# An antibody Fv on the helical face of an A/B barrel protein

The surface covered by the binder centred on an alanine-rich helix, whose small side chains left room for close packing, and extended to a neighbouring helix. It belonged to a stress-response A/B barrel domain-containing protein from Microbacterium. All structures and binding outcomes described here came from computation, and none was measured.

Target: MVLFRVRDDVGAASIAAAVTTLHDLGRHVGVVSWAVERSLDERKGVIIAQDGTFADAEAFREWRSSDAHREAADQMARISDWWVADWEQPAT

Starting Fv: VH: EVQLVQSGGGLVQPGRSLRLSCTASGFALSSYLISWVRQAPGKGLEWVGFIVDEEDGGTTEYAASVKGRFTISRDDSKSIAYLQMNSLKTEDTAVYYCTRIKPLSEYWGQGTLVTVSS VL: DVVMTQSPLSLPVTPGEPASISCRSSQSLLSSNESDYVDWYLQKPGQSPQLLIYLLNNRASGVPDRFSGSGSGTDFTLKISRVEAEDVGVYYCMQEGPDSQITFGPGTKVDIK

Predicted structure:
């Protein structure tokens, strides 16, 4: 899971482009579920939540090392700060 | 194949109205921001406005030169974006392009000439 | 709000030689030391514009690696390492401002001398 806090001076077209990039990033073969949502709570600015679930740790590593991930991370670094929380889910 | 096909241009008198259409094929229009850009004869590119996709709230933004006179809308079920131009002026004479912004395969329509002349 | 300028406005080139086009925005969108983002477009004679570079330095799909973008603060550069005859046209830089206003530069006409 990643929370992106978009900088206050970023325009609507740049935010929309970023959201599209994050949606496309979830089309990787090892992704089980993928959500990209704009937070309803904006007291700390515009926040975009990315929540993905992967089939296994290998699928996650392949996704994270992909060119698509690197390009998306570069784009998001230009317009936001973010926090990452990753964990393994029980098999049940 | 991704295509943006434009229609609706022509010759109109100052003060009249005209609606331009931009029909999308090969992609889901609902997922993309659509921008309108114009180019007066022999001049550079000028942004007119955009409409964001529904996921991002479907909001519109306009250049100061057209705000209050032009309206951008979309009908995602028909895959069409519209530029409604009211109170046209001679300085609105241009080729009008619709374009899909982002992420990696930007596409432009073929352009539609609008001539505003007495 | 944001005013974009380009230099030169006309650039005669010899095929095989490098070319460089400058773009400047009138204000920074960043509150820190990072470069703002800019996109570059090419309009070939008789054609619709096409995207070359997005987010400062990323080539669009199908754009040859002889095209590169860079920048620092409000100053941006498009370089063509070896100009080809097919590269003629007008090059525009573009930026989205803080009020969601999109501004194009005036264009740089690249032509074979």
């Amino acid at each position: 899971m990643v929370l992106f806090r978009v900088r206050d001076d970023v325009g609507a077209a740049s935010i929309a482009a970023a959201v599209t990039t994050l949606h496309d990033l979830g089309r990787h073969v090892g992704v089980v579920s993928w959500a990209v949502e704009r937070s309803l709570d904006e007291r700390k600015g515009v926040i975009i939540a990315q929540d993905g679930t992967f089939a296994d740790a290998e699928a996650f590593r392949e996704w994270r090392s992909s060119d698509a991930h690197r390009e998306a991370a570069d784009q998001m670094a230009r317009i936001s700060d973010w926090w990452v929380a990753d964990w393994e889910q029980p098999a049940t | 194949e991704v295509q943006l096909v434009q229609s609706g241009g022509g010759l109109v008198q100052p003060g009249r109205s005209l609606r331009l259409s931009c029909t999308a094929s090969g992609f889901a229009l609902s997922s993309y921001l659509i921008s309108w850009v114009r180019q007066a004869p022999g001049k550079g590119l000028e942004w007119v406005g955009f409409i964001v996709d529904e996921e991002d709230g479907g909001t519109t933004e306009y250049a100061a030169s057209v705000k209050g006179r032009f309206t951008i809308s979309r009908d995602d079920s028909k895959s069409i974006a519209y530029l409604q131009m009211n109170s046209l002026k001679t300085e609105d004479t241009a080729v009008y392009y619709c374009t899909r912004i982002k992420p990696l395969s930007e596409y432009w329509g073929q352009g539609t000439l609008v001539t505003v002349s007495s | 709000d944001v005013v974009m300028t380009q230099s030169p406005l006309s650039l005669p080139v010899t095929p095989g030689e490098p070319a460089s086009i400058s773009c400047r925005s009138s204000q920074s969108l960043l509150s820190s030391n990072e470069s703002d983002y800019v996109d570059w477009y090419l309009q070939k004679p008789g054609q619709s514009p096409q995207l070359l570079i997005y987010l400062l330095n990323n080539r669009a799909s199908g754009v040859p690696d002889r095209f590169s973008g860079s920048g620092s603060g409000t100053d941006f550069t498009l370089k063509i390492s070896r100009v080809e005859a097919e590269d003629v046209g007008v090059y525009y830089c573009m930026q989205e401002g803080p009020d969601s206003q999109i501004t194009f530069g005036p264009g740089t006409k690249v032509d074979i001398k």

The prefixes H: and L: mark the binder's heavy and light chains, each numbered sequentially; unprefixed residues belong to the target. Each mutant was made from and compared with the template, the best design up to that point.

## The alanine-rich helix and its flanks

As a result of H:E55V and H:I101Y, predicted affinity increased. H:E55 had hydrogen-bonded to H23, whereas valine packed against V19 and E37. H:I101 had made no steady contact, while tyrosine lay on A13 and A17. Better coverage of nonpolar surface was the likely benefit, though neither mutation was tested alone. Both entered the template.

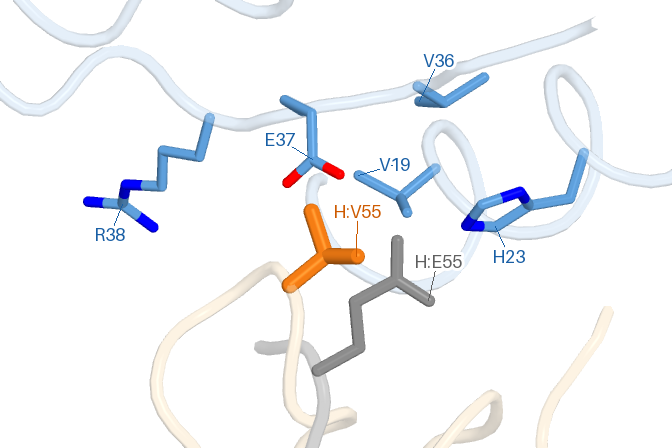
H:E55V near V19, H23, E37 and R38, with the old side chain gray, the new one orange and target residues blue. Dashes in these pictures mark polar contacts in a single prediction; the discussion ignores those that don't recur across predictions.

The modelled interaction with the target suffered greatly in the H:S31D, H:L33Y, H:F50R, H:L104F mutant, which had no reliable docking position. H:L33 had covered A13 and A16, and H:F50 had covered A12 and A13; the other two were marginal. Arginine's charge plausibly suited this nonpolar patch poorly.

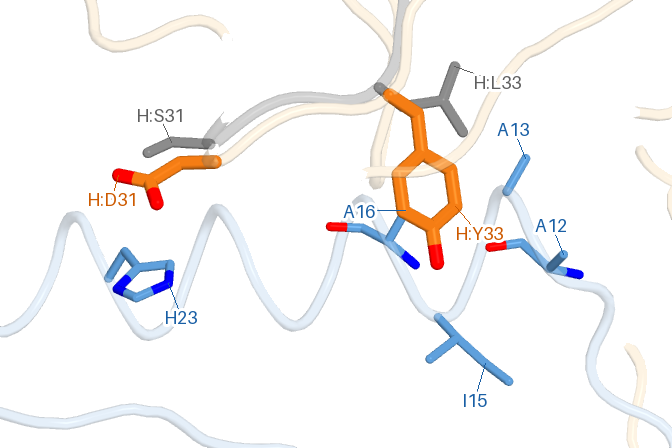
H:S31D and H:L33Y near A12, A13 and A16, superimposed on the template's pose.

The H:Y32S, H:F50H, H:D53S mutant was built from the same template and was predicted to be a much weaker binder, with no dependable pose. H:Y32 had packed on T20 and hydrogen-bonded to R27, while H:D53 only grazed the helix. Shrinking that tyrosine and making H:F50 more polar may both have cost packing.

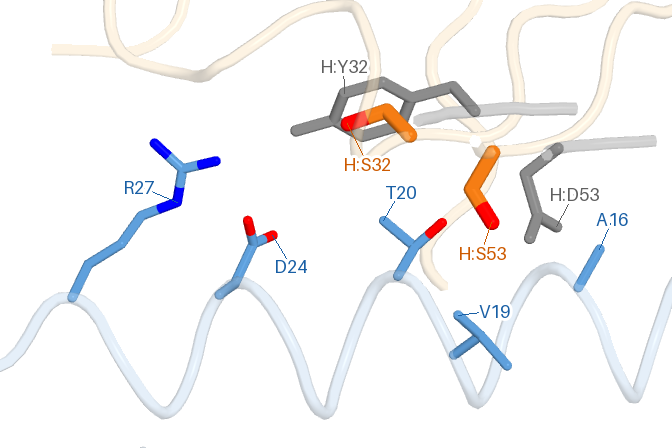
H:Y32S and H:D53S near A16, V19, T20 and R27.

Mutant L:S32K, L:L55Y, L:E96P, modelled against the target, showed a large loss in affinity and could not be placed confidently. L:S32 had made no steady contact, and L:L55 had rested on Q75. L:E96, however, had hydrogen-bonded to the backbone of A12, A13 and S14 and to the S14 side chain. A carboxylate suits the exposed amides at the start of a helix, and proline could not supply that cap.

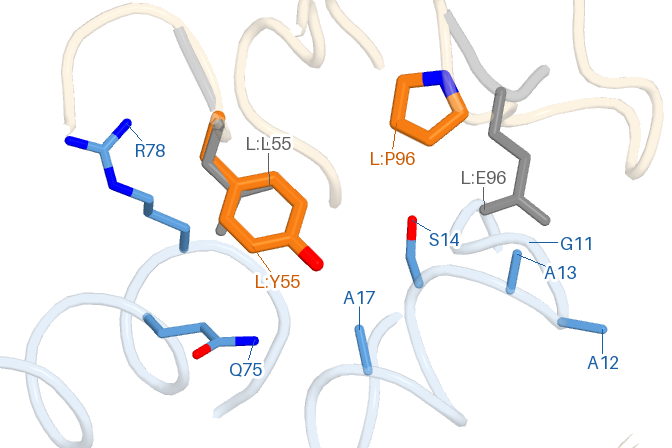
L:E96P and L:L55Y near A12, A13, S14 and Q75, superimposed on the template's pose.

## Between helix and strand

The status of H:D56L, H:K102A and L:Y37F was improved predicted affinity over the template. H:D56 gave up a salt bridge with R38, and leucine packed against I15, A16, V19 and R38, with a backbone hydrogen bond to the last. H:A102, like the lysine, only brushed T20. L:F37 kept its packing on R78 but lost a hydrogen bond to that residue's backbone. Hydrophobic burial probably outweighed the lost polar contacts, and all three were carried forward.

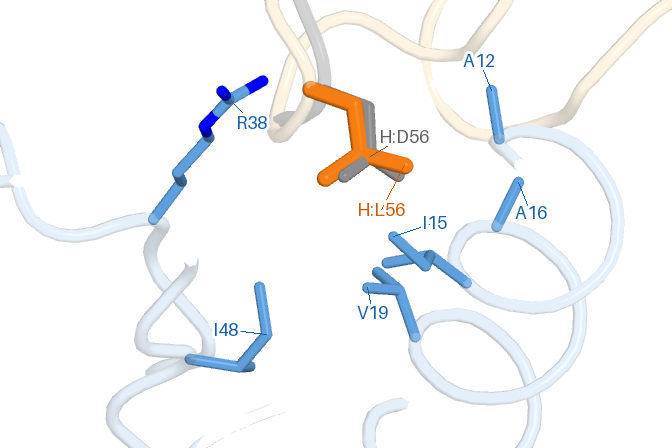
H:D56L among I15, A16, V19, R38 and I48.

When H:L56P, L:S31M and L:P98I were introduced into this template, predicted binding was greatly weakened and the pose became uncertain. Proline could neither reach as far as leucine nor donate a backbone hydrogen bond. The light-chain mutations also replaced both a hydrogen-bonding serine and a packing proline at D9, so the cause was ambiguous.

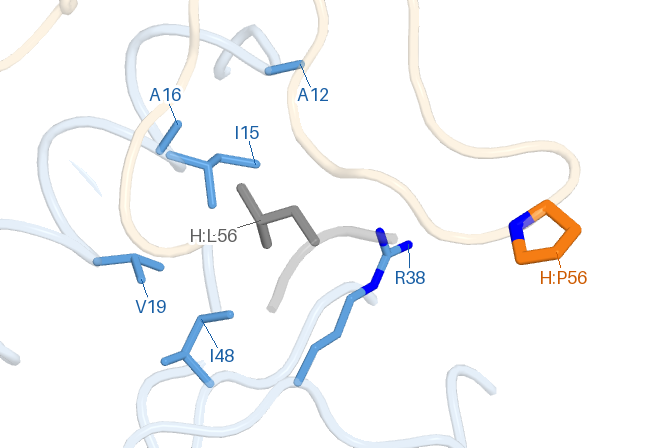
H:L56P near I15, V19 and R38, superimposed on the template's pose.

## Heavy-chain loops along the helix

As a result of H:Y32Q, H:Y101F and H:P103L, computed affinity fell sharply, and no trustworthy complex emerged. The original residues had packed on T20, A13 and A17, respectively. Altering all three may have disturbed the fit along this face.

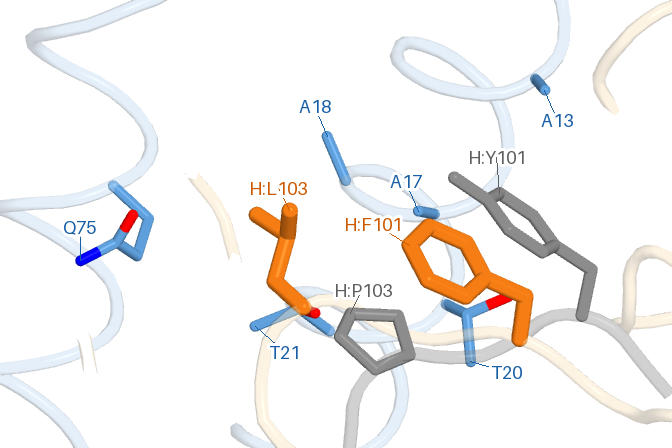
H:P103L and H:Y101F near A13, A17, T20 and Q75.

The predicted interaction between the target and the H:A102L, H:S105G mutant suffered badly. Leucine skimmed A17 and T20, much as alanine had skimmed T20, and glycine lost a faint contact with D24. These small differences did not explain the result.

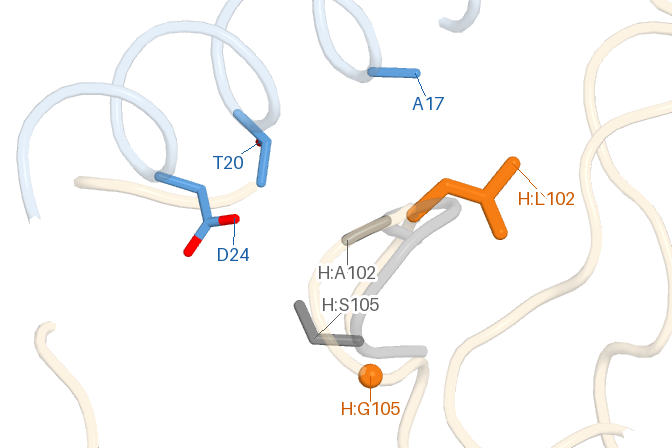
H:A102L and H:S105G near A17, T20 and D24.

The H:F50Y, H:D53M, H:Y101F, L:L56Q mutant was, by prediction, a weaker binder than the template. Methionine packed on A16 and V19, and H:F101 added A17 to its contact with A13. However, H:Y50 lost A12, L:Q56 lost a slight touch on R78, and H:V55 left V19. The new packing apparently did not offset the losses.

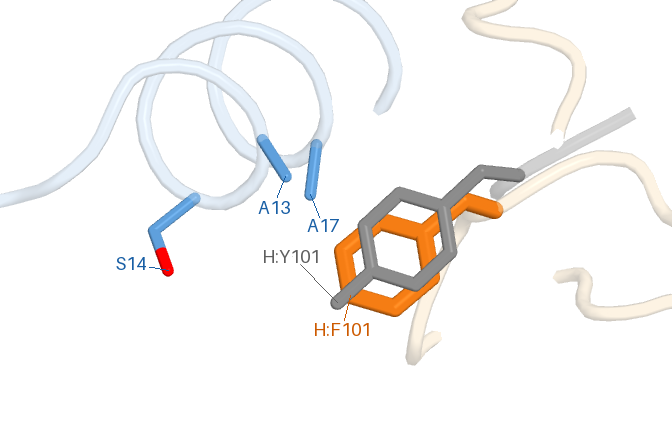
H:Y101F beside A13, S14 and A17.

## The rim of the interface

Mutant L:L30F, L:F37L, L:I102L showed a loss in computed affinity. L:F30 made new contacts with D9 and V10, while L:P98 lost D9. L:L37 still packed on R78, and L:L102 still only grazed A13. Leucine may have covered the arginine less well than a flat ring, but the contacts gave no clear cause.

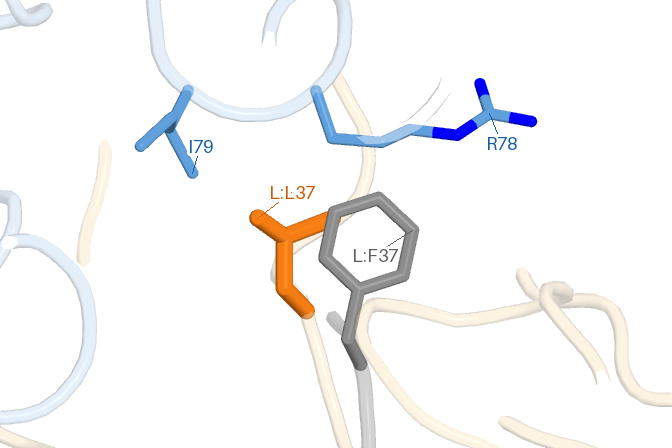
L:F37L beside R78 and I79.

The status of H:S31E and H:D53E was predicted affinity about equal to the template's. Both positions had been marginal. H:E31 formed a salt bridge with R27 and a backbone hydrogen bond to T20, while H:E53 packed on A16 and hydrogen-bonded to T20. Repulsion between H:E31 and D24, and the loss of H:V55's contact with V19, may have cancelled these gains. The template was unchanged.

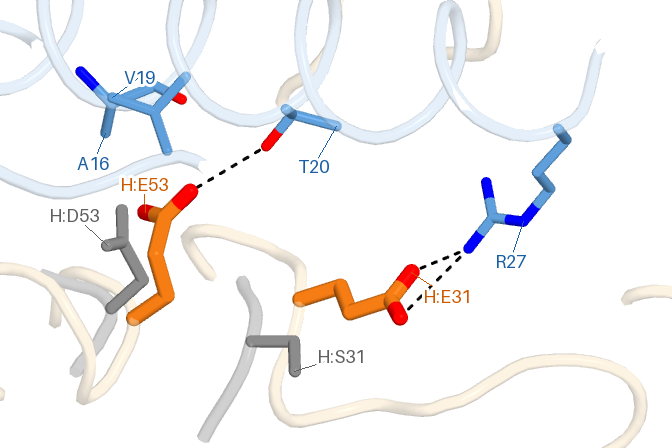
H:S31E and H:D53E near A16, T20 and R27.

When H:L33F, H:D53V and L:S31R were introduced, modelled binding was severely weakened. Phenylalanine added A17 to leucine's contacts with A13 and A16, valine hardly reached V19, and arginine packed on D9 and bonded to its backbone. Meanwhile H:Y101 lost A13 and H:V55 lost V19, suggesting that the larger ring displaced its neighbours.

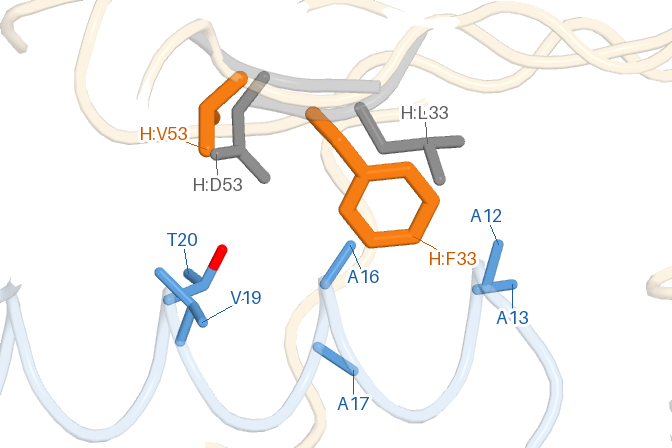
H:L33F and H:D53V near A13, A16, A17 and V19.

## The loop leading into the helix

With L:L30V, L:S31N and L:P98S, predicted affinity held about level. L:V30, like the leucine, made no steady contact. L:N31 packed on D9 where serine had hydrogen-bonded, and L:S98 kept proline's packing there. This loop seemed to tolerate small polar partners, but the mutant was not adopted.

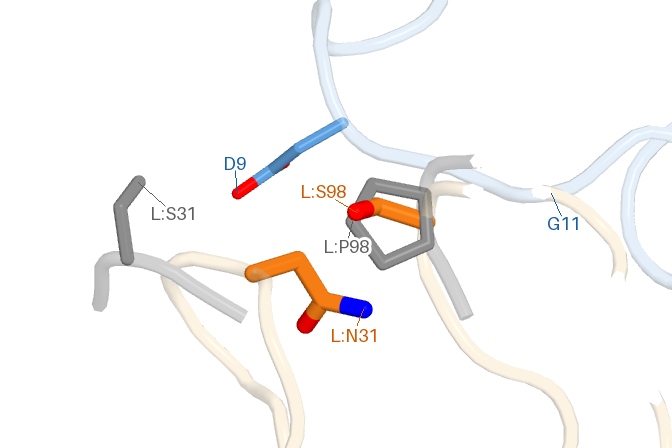
L:P98S and L:S31N beside D9 and G11.

The computed interaction suffered heavily in the H:F50I, L:N57V, L:S100D mutant, whose placement was unreliable. H:F50 had covered A12 and A13, L:N57 had hydrogen-bonded to R78, and L:S100 had bonded to the A12 backbone. Any of these changes could have mattered; aspartate also put a second negative charge by the helix end capped by L:E96.

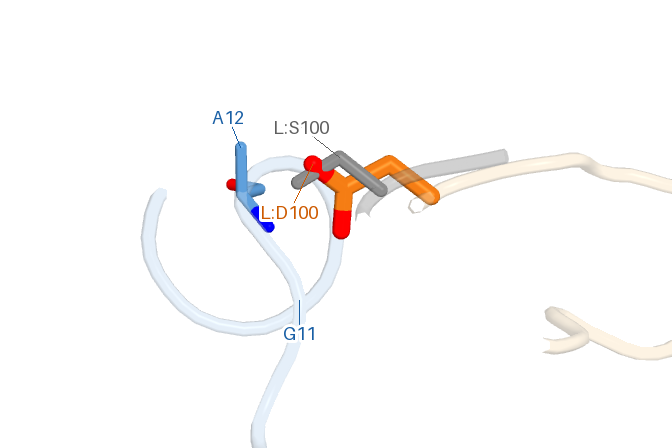
L:S100D beside G11 and A12.

The L:L30V, L:P98Y mutant was predicted to be a far weaker binder, with no settled pose. Because L:L30V had been tolerated earlier, tyrosine was the likelier cause, perhaps being too bulky for the place proline occupied against D9.

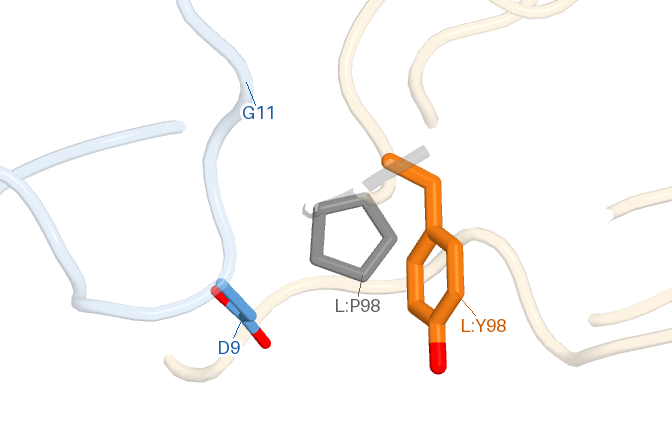
L:P98Y near D9 and G11, superimposed on the template's pose.

## Across the two helices

Mutant H:S31E, H:P103F, L:S31N, L:P98S showed a gain in modelled affinity and became the template. H:E31 paired with R27, and both light-chain residues packed on D9. Proline at H:103 had contacted A17, whereas phenylalanine spanned A17 and Q75; H:L104 and L:Y54 also engaged E71. The other three mutations had appeared in neutral mutants, which pointed to this bridge between helices without isolating it.

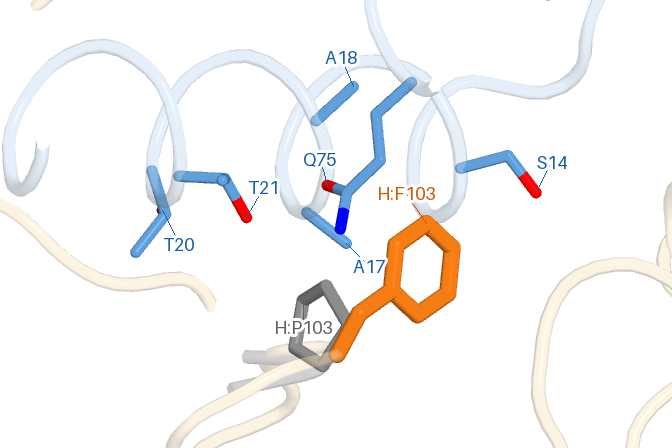
H:P103F near S14, A17, T21 and Q75.

The status of H:A28I, H:D53E and L:N58S was predicted affinity essentially retained from the new template, which stayed in place. H:I28 came just within reach of R27, H:E53 packed on A16 and bonded to T20, and L:S58 turned a faint contact with R78 into a hydrogen bond. Against this, L:Y54 lost its bond to E71, and both it and L:L55 left Q75, possibly balancing the gains.

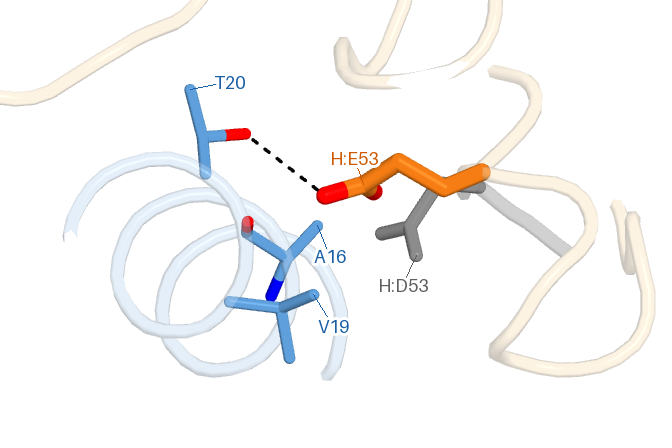
H:D53E beside A16, V19 and T20.

When H:D53E, L:L30V and L:E34G were introduced, predicted binding was improved, and all three were kept. H:E53 again reached A16 and T20, and H:E31 gained contacts with T20 and H23, although it approached D24. Neither light-chain position held the target steadily before or after. Since H:D53E had twice appeared in neutral mutants, the contacts did not fully explain the gain; glycine may have helped by removing a charge or relaxing its loop.

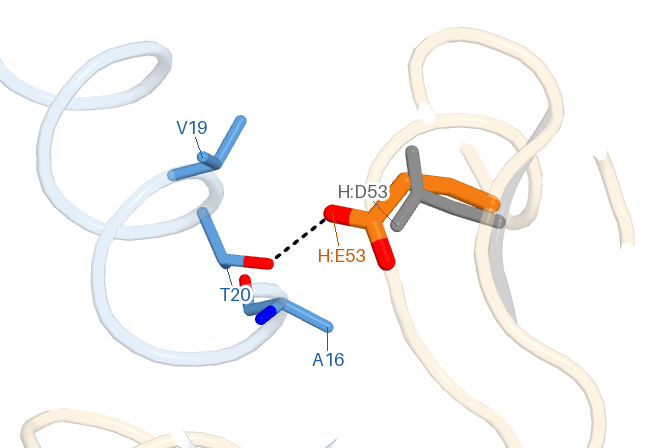
H:D53E with target residues A16, V19 and T20.

## The resulting interface

This last mutant was the best overall, with a confidently modelled interface and predicted binding far better than that of the starting Fv.

Final Fv: VH: EVQLVQSGGGLVQPGRSLRLSCTASGFALSEYLISWVRQAPGKGLEWVGFIVEEVLGGTTEYAASVKGRFTISRDDSKSIAYLQMNSLKTEDTAVYYCTRYAFLSEYWGQGTLVTVSS VL: DVVMTQSPLSLPVTPGEPASISCRSSQSLVNSNGSDFVDWYLQKPGQSPQLLIYLLNNRASGVPDRFSGSGSGTDFTLKISRVEAEDVGVYYCMQEGSDSQITFGPGTKVDIK

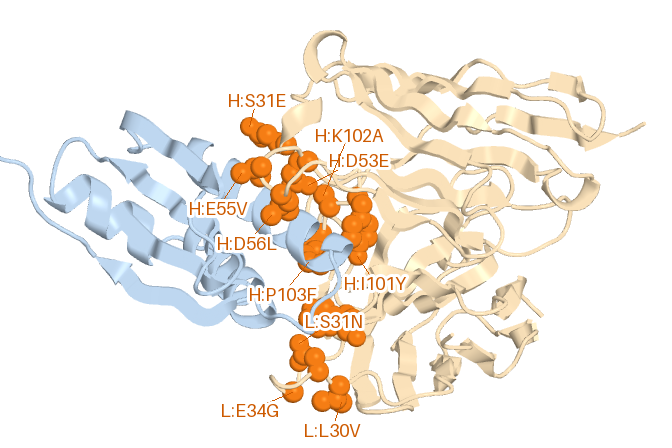
The final complex, with the target pale blue, the binder pale orange and side chains differing from the start as orange spheres.

The predictions favored nonpolar cover for A12, A13, A16 and A17, supplied by H:L33, H:F50 and H:Y101. They also favored aliphatic side chains at H:55 and H:56, between helix and strand, and rings at H:103 and L:37, which reached from the main helix toward Q75 and I79. Polar groups fitted where they had specific partners: L:E96 and L:S100 at the start of the helix, H:E53 at T20, H:E31 at R27, and small polar residues around D9.

Although mutations were always tested in groups, the predictions argued against replacing H:F50, H:Y32 or L:E96, placing proline at H:56, and adding bulk at H:33, L:31 or L:98. Extra contacts alone were no guarantee of better predicted binding, particularly when established packing was lost nearby.